# Substitutions in a minibinder against a DUF2507 protein

The target was a DUF2507 domain-containing protein from Gracilibacillus.

Target sequence: MGQKQTNVATILANLHSTNSGYDVLRYFCLPDMLGKEADMVLYMMGKNLARQSECATTQEIQEFFRHTGWGELLLTTEKRKGYQFILEGEVVQARIETIQAIEFYLESGFLAESLTMIDNNQYECFVDLKQDHAKLEVITSS

Starting binder sequence: MSYEERLRAAREEAEESAERLIARGILTSEEDKEAFRSVGAFILAVKRGDTAVVRRLIRERRAR

Structure prediction before any mutation:
């Protein structure tokens, strides 16, 4: 598959957290195995993970992000039409600076499905990537 | 390219991706195949920055 990848040595050199094994698996091994459909598959995996995790509140979602090492999730806007979150922190900044074609589809799928379950309303989530954080835009079809 | 053409293209490309994933054994259950088809076009539209197609695809999922 012709998908561009950040090599393992670069990940290890620049993502120094106690979770470097996670970063190697998440940003090299999974994309390498999944190929060019990786982004779509990751989004679906995120939704499945949400159904298995059953977070009941946005606070529980935030704790999940922290415990898994995905980063610090901050709720910035809550409206009838949806939510806006910021995914931030040193680990997120390092990933954005290190990983070529960085994405957060696993995280956005998890967030969309968790909120769908909490609110009993259909949501999807897309990512607006910034220099040192990501905006996660949660939108409803209605 | 017109809105309708962009919508059709996203759906066709997602179907092609689903067929490749099925052939590779990554999508196996009928539930997973159906789930992938519903999200694949959405993800493609997001990657292309096509907000209009994104909102259309979300709306259609709820209407089914």
């Amino acid at each position: 598959m012709g998908q561009k990848q950040t090599n393992v040595a670069t990940i290890l050199a620049n993502l120094h957290s106690t979770n470097s094994g996670y970063d190697v698996l998440r940003y090299f091994c999974l994309p390498d195995m999944l190929g060019k459909e990786a982004d779509m598959v990751l989004y679906m995996m995120g939704k499945n993970l949400a159904r298995q995790s059953e977070c009941a509140t946005t606070q529980e979602i935030q704790e999940f992000f922290r415990h898994t090492g995905w980063g610090e999730l901050l709720l910035t806007t809550e409206k009838r039409k949806g939510y806006q979150f910021i995914l931030e922190g040193e680990v997120v900044q390092a990933r954005i600076e290190t990983i070529q074609a960085i994405e957060f589809y696993l995280e956005s799928g998890f967030l969309a499905e968790s909120l769908t379950m909490i609110d009993n309303n259909q949501y999807e989530c897309f990512v607006d990537l910034k220099q040192d954080h990501a905006k996660l835009e949660v939108i409803t079809s209605s | 390219m017109s809105y309708e053409e962009r919508l059709r293209a996203a759906r066709e490309e997602a179907e092609e991706s689903a067929e490749r994933l099925i052939a590779r054994g990554i999508l196996t259950s009928e539930e997973d195949k159906e789930a992938f088809r519903s999200v694949g076009a959405f993800i493609l539209a997001v990657k292309r920055g096509d907000t209009a197609v994104v909102r259309r695809l979300i709306r259609e999922r709820r209407a089914r």

All structures and all effects on binding were computed predictions rather than measurements.

## Trial 1: G40A/V46D

With G40A/V46D, predicted binding came out stronger than for the starting design. In the binder's second helix, G40 had only grazed target M40, whereas alanine rested against it. Aspartate at binder position 46 kept the valine's contact with target F126, which binder F42 and I58 now reached as well. Alanine supports a helix better than glycine and may have filled a small gap, but neither substitution was tested alone. Both were carried forward as the running best.

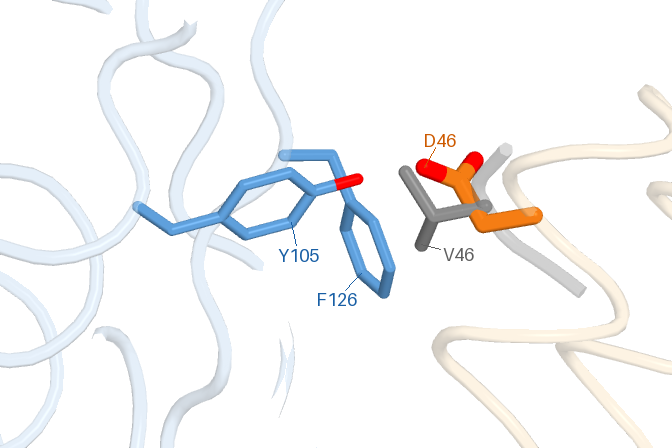
V46D with target Y105 and F126, showing the old side chain in gray, the new one in orange and target residues in blue. Only one of the repeated predictions is pictured each time, with dashes for its possible hydrogen bonds; the discussion ignores those that don't recur across predictions.

## Trial 2: S17N/F42T

The predicted effect of S17N/F42T on binding was unfavorable. In the first helix, binder S17 had hydrogen-bonded to target E37; asparagine touched target E37 and M40 without making that bond. In the second helix, binder F42 had spanned target Y43, E124 and F126, while the smaller threonine reached only F126. Either loss could have mattered, and the pair was dropped.

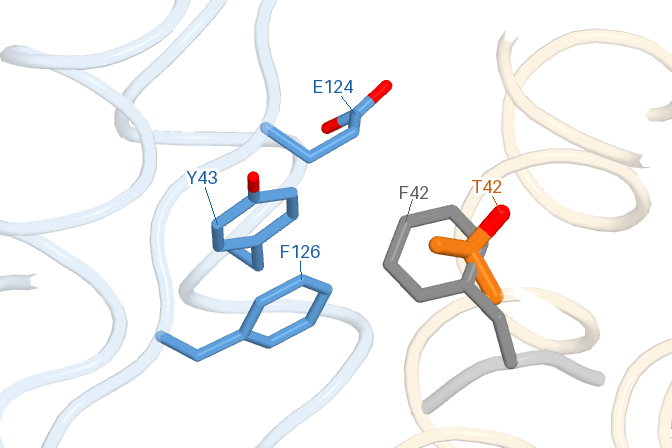
F42T with target Y43, E124 and F126.

## Trial 3: I43V

For the binder carrying I43V, modelled association with the target was disfavored relative to the running best. Binder I43, in the second helix, had lain against target M40, Y43 and Y105. Valine kept these neighbors and added target D39, so its own contacts did not explain the result. The shorter side chain may have filled the space less snugly, and elsewhere binder I58 lost target F126. Isoleucine stayed.

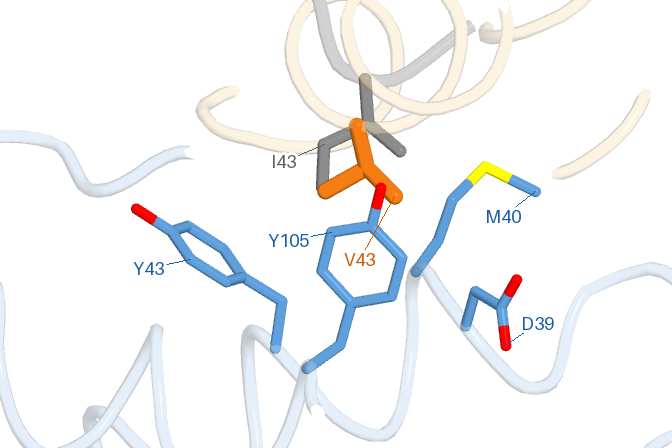
I43V with target D39, M40, Y43 and Y105.

## Trial 4: K47Y

With K47Y, computed binding came out far weaker than for the running best. Binder K47, in the second helix, had formed a salt bridge with target D39. Tyrosine still touched that aspartate but had no positive charge to offer it. Since no other contact changed, the lost charge pairing was the likeliest cause, and lysine was retained.

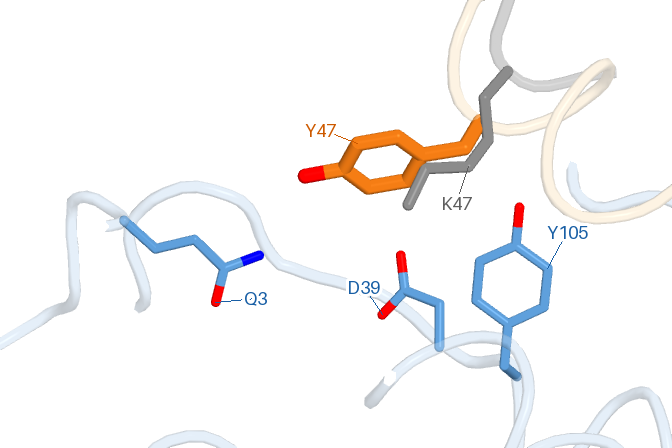
Binder K47Y with target Q3, D39 and Y105.

## Trial 5: R24Q

R24Q was predicted to be unfavorable for binding. From the first helix, binder R24 had hydrogen-bonded to the backbone of target M33 and L34, whereas glutamine made no lasting contact with the target. Glutamine can also donate hydrogen bonds, but it is shorter and uncharged, so it probably lacked the reach or attraction needed here. Arginine remained.

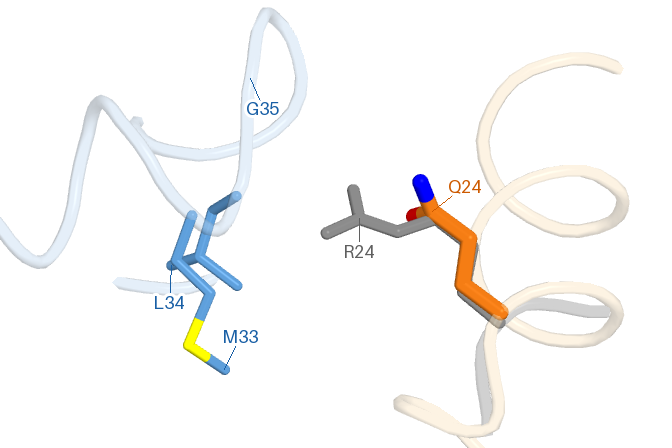
R24Q with target M33, L34 and G35.

## Trial 6: F36Y

For the binder carrying F36Y, predicted association was favored over the running best. Binder F36, in the second helix, had touched target M40 and V41. Tyrosine lay against target M40 and M44 instead, and binder V39 also gained contact with M44. Flexible methionine side chains fit well around aromatic rings, and no hydrogen bond to the target appeared for the new hydroxyl, so better packing was a plausible explanation. F36Y/G40A/V46D became the running best.

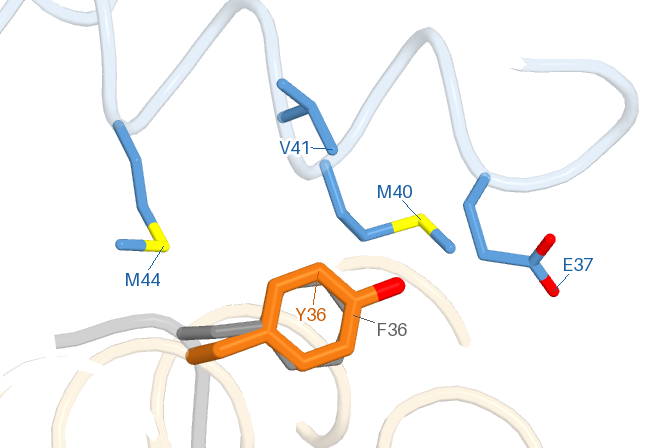
F36Y with target E37, M40, V41 and M44.

## Trial 7: T28I/F42A

With T28I/F42A, modelled binding came out weaker than for the running best. Binder position 28, in a loop, had no persistent target contact as either residue. Alanine at binder position 42 gave up target Y43 and E124 and only brushed F126. Together with trial 2, this suggested that the phenylalanine ring supplied useful surface, although neither trial isolated it. The pair was set aside.

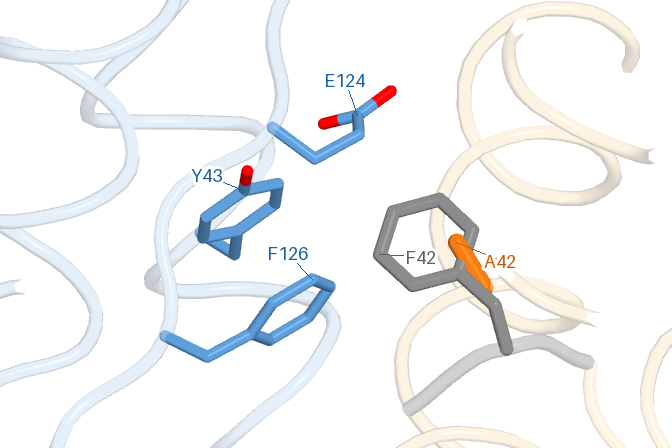
F42A with target Y43, E124 and F126.

## Trial 8: I26R

The computed effect of I26R on binding was strongly unfavorable. Binder I26, in the loop after the first helix, had only skimmed target L34, and arginine found no stable partner. The losses spread further: binder S17 and R24 lost their hydrogen bonds to target E37 and M33, respectively, and binder Y36 lost target M44. The isoleucine, which was kept, may therefore have helped position its neighbors despite its slight direct contact.

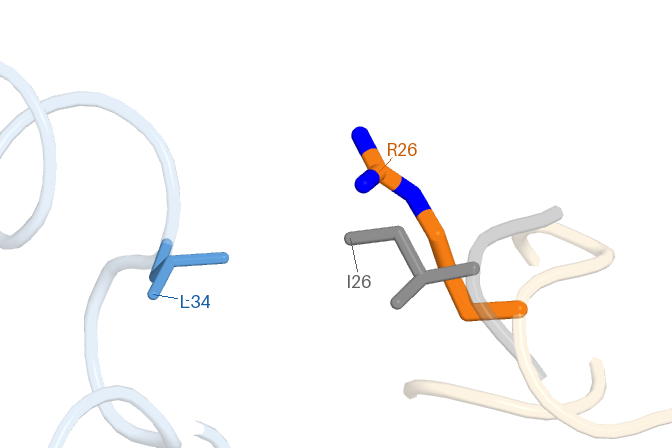
I26R with target L34.

## Trial 9: F42S/K47S

For the binder carrying F42S/K47S, predicted association was heavily disfavored relative to the running best. The serines replaced the second helix's ring against target Y43, E124 and F126 and its charge partner for target D39. The binder could no longer be placed reliably, so no new contacts could be read. The result agreed with earlier losses at both positions, and neither serine was adopted.

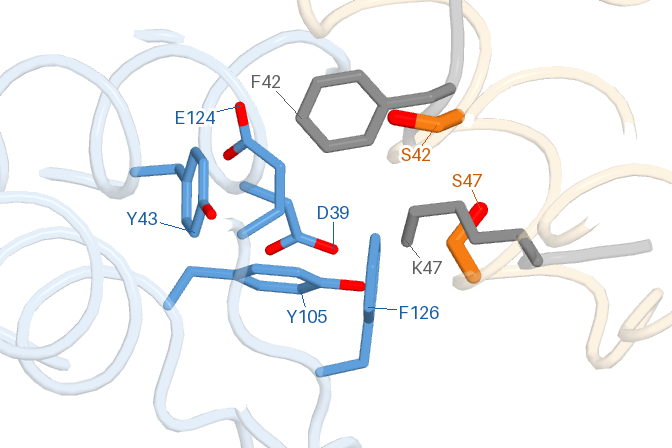
Binder F42S/K47S with target D39, Y43, Y105, E124 and F126.

## Trial 10: R20Y/R59Y

With R20Y/R59Y, binding was predicted to be much weaker than for the running best. Binder R20, in the first helix, had made a salt bridge with target E37 while lying near the like-charged target K36. Tyrosine removed that possible repulsion and still touched E37, but forfeited the bridge. In the third helix, binder Y59 met target S141 more fully than arginine had. The missing bridge seemed the likelier cause, though this trial could not separate the substitutions. Both were dropped.

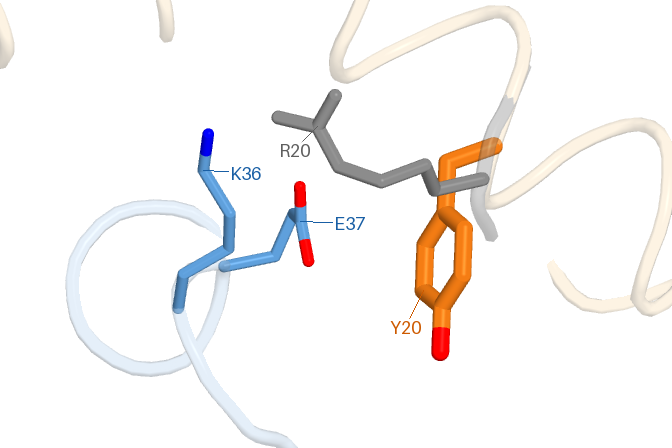
R20Y with target K36 and E37.

## Trial 11: R20N/Y36T

The modelled effect of R20N/Y36T on binding was markedly unfavorable. Asparagine at binder position 20 replaced the salt bridge to target E37 with a hydrogen bond, while binder S17 lost its own bond to that glutamate. Threonine at binder position 36 kept target M44 but lost M40. Loss of charge and loss of aromatic surface may both have contributed, and the running best stood.

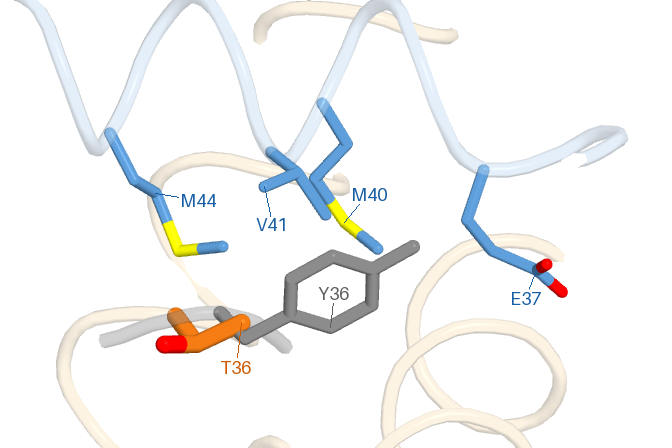
Y36T with target E37, M40, V41 and M44.

## Trial 12: R20D/I58Y

For the binder carrying R20D/I58Y, computed association was strongly disfavored relative to the running best. No dependable bound arrangement emerged, leaving only the old contacts to reason from. Aspartate at binder position 20 would have put a negative charge near target E37. Binder I58, in the third helix, had nestled among target E124, F126 and S141, where tyrosine may have been too bulky. Neither was kept.

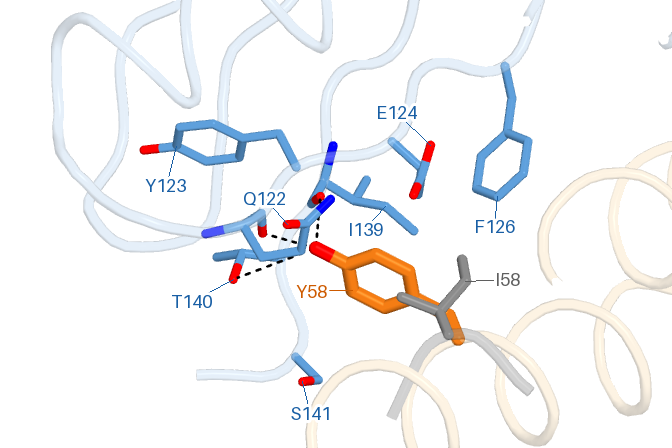
I58Y with target residues including E124, F126, I139 and S141.

## Trial 13: R24L/L44F

With R24L/L44F, predicted binding came out far weaker than for the running best. Leucine at binder position 24 lost the hydrogen bond to the target M33 backbone, as glutamine had. In the second helix, binder F44 made fuller contact with target M40 than leucine had, but binder A40 lost its contact with that methionine. The ring may have displaced useful packing, though its share of the outcome was unknown. The pair was discarded.

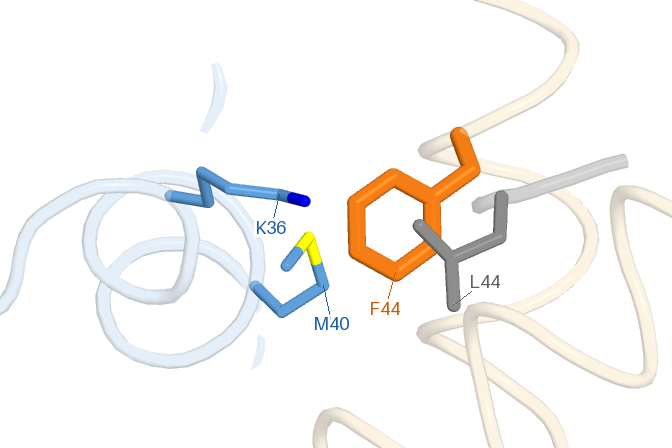
L44F with target K36 and M40.

## Trial 14: V54R/R62K

V54R/R62K, both in the third helix, had an unfavorable predicted effect on binding. Binder position 54 touched target F126 before and after. Binder R62 had made a backbone hydrogen bond with target Q122 and touched S141; lysine instead hydrogen-bonded to target N121 and S142 and leaned on Q122. Binder V39 also lost target M44. These mixed changes gave no clear explanation, and neither substitution went forward.

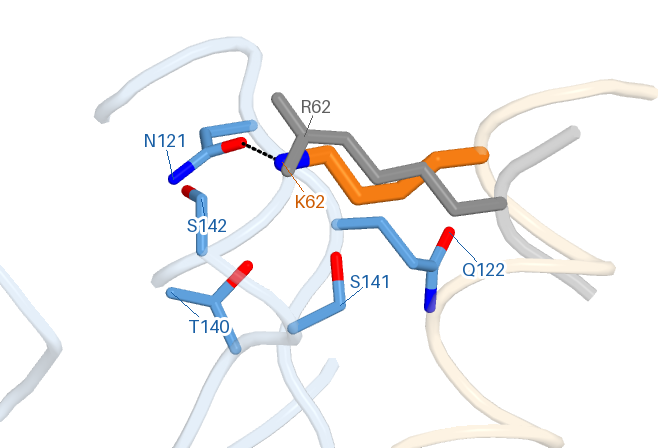
R62K with target N121, Q122, T140, S141 and S142.

## Trial 15: T51R

For the binder carrying T51R, modelled association was disfavored relative to the running best. Binder T51, in the third helix, had made no regular target contact, whereas arginine reached target F126 and formed a salt bridge with target E137. However, binder I58 lost F126. An exposed salt bridge often gains little because water competes for both charges, so this one may not have repaid the disturbed packing. Threonine stayed.

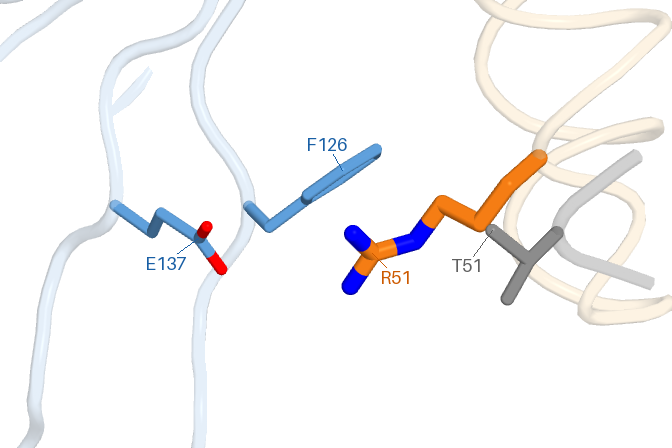
T51R with target F126 and E137.

## Trial 16: S17T/V39L

With S17T/V39L, computed binding came out much weaker than for the running best. Binder S17 had hydrogen-bonded to target E37, and binder V39, in the second helix, had sat against target Y43 and M44. Each replacement was chemically similar but slightly larger, so crowding was possible. The modelled complex was too uncertain to confirm this at either site, and both were rejected.

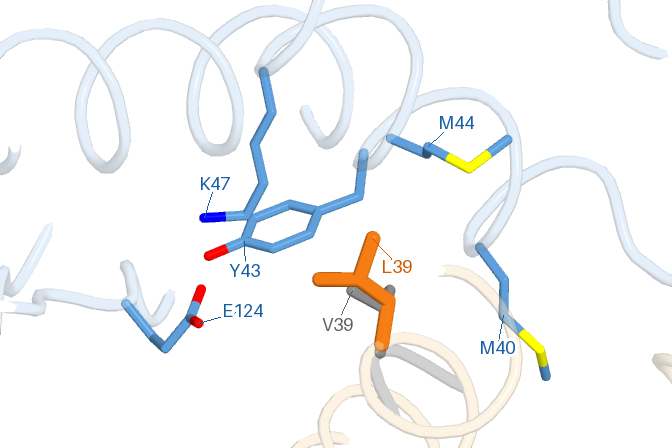
V39L with target M40, Y43, M44, K47 and E124.

## Trial 17: R20I

The predicted effect of R20I on binding was strongly unfavorable. Isoleucine at binder position 20 still touched target E37 but could not form the salt bridge, and no contacts changed elsewhere. Unlike trials 10 to 12, this trial isolated the position, supporting the inference that attraction to target E37 outweighed any repulsion from target K36. Arginine was retained.

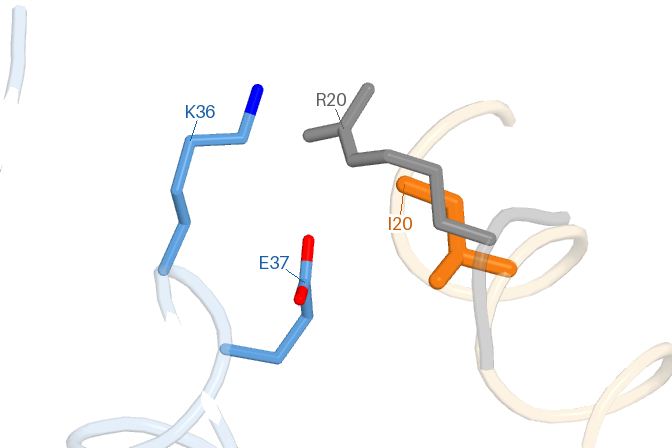
R20I with target K36 and E37.

## The final design and what the target wants

The overall best design carried F36Y/G40A/V46D and was predicted to bind far better than the starting design, with a confidently modelled interface.

Final binder sequence: MSYEERLRAAREEAEESAERLIARGILTSEEDKEAYRSVAAFILADKRGDTAVVRRLIRERRAR

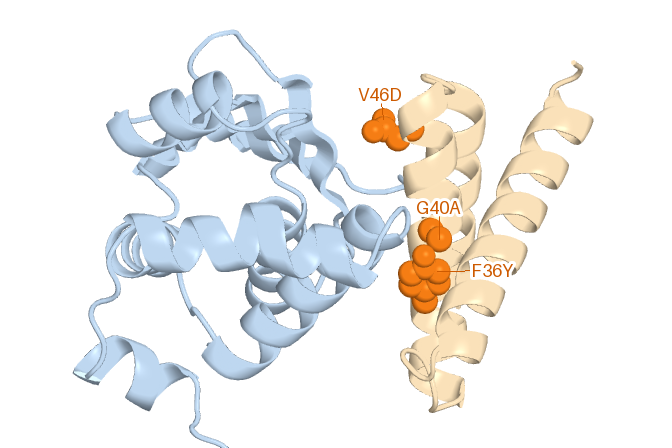
The whole final complex, with the target in pale blue, the binder in pale orange and the F36Y/G40A/V46D side chains as orange spheres.

The predictions favored a closely fitted, largely nonpolar face on the binder's second helix. Tyrosine at position 36, with V39, A40 and I43, covered the target patch formed by M40, Y43, M44 and Y105, while binder F42 and I58 extended the contact to target E124 and F126. Binder A40 and D46 were supported only as a pair, and the case for an aromatic residue at 42 and compact aliphatic ones at 39 and 58 also rested on paired substitutions.

Around that face, the predictions favored long, positively charged binder side chains: R20 for target E37, K47 for target D39, and R24 for the backbone of target M33. Binder S17 added a hydrogen bond to target E37, and binder R61, never varied, formed a salt bridge with target E124. In the binder's loop, isoleucine was much preferred to arginine at position 26.

By these predictions, the changes to avoid were neutralizing binder positions 20, 24 or 47, shrinking the central nonpolar side chains, and adding new contacts at the expense of existing packing.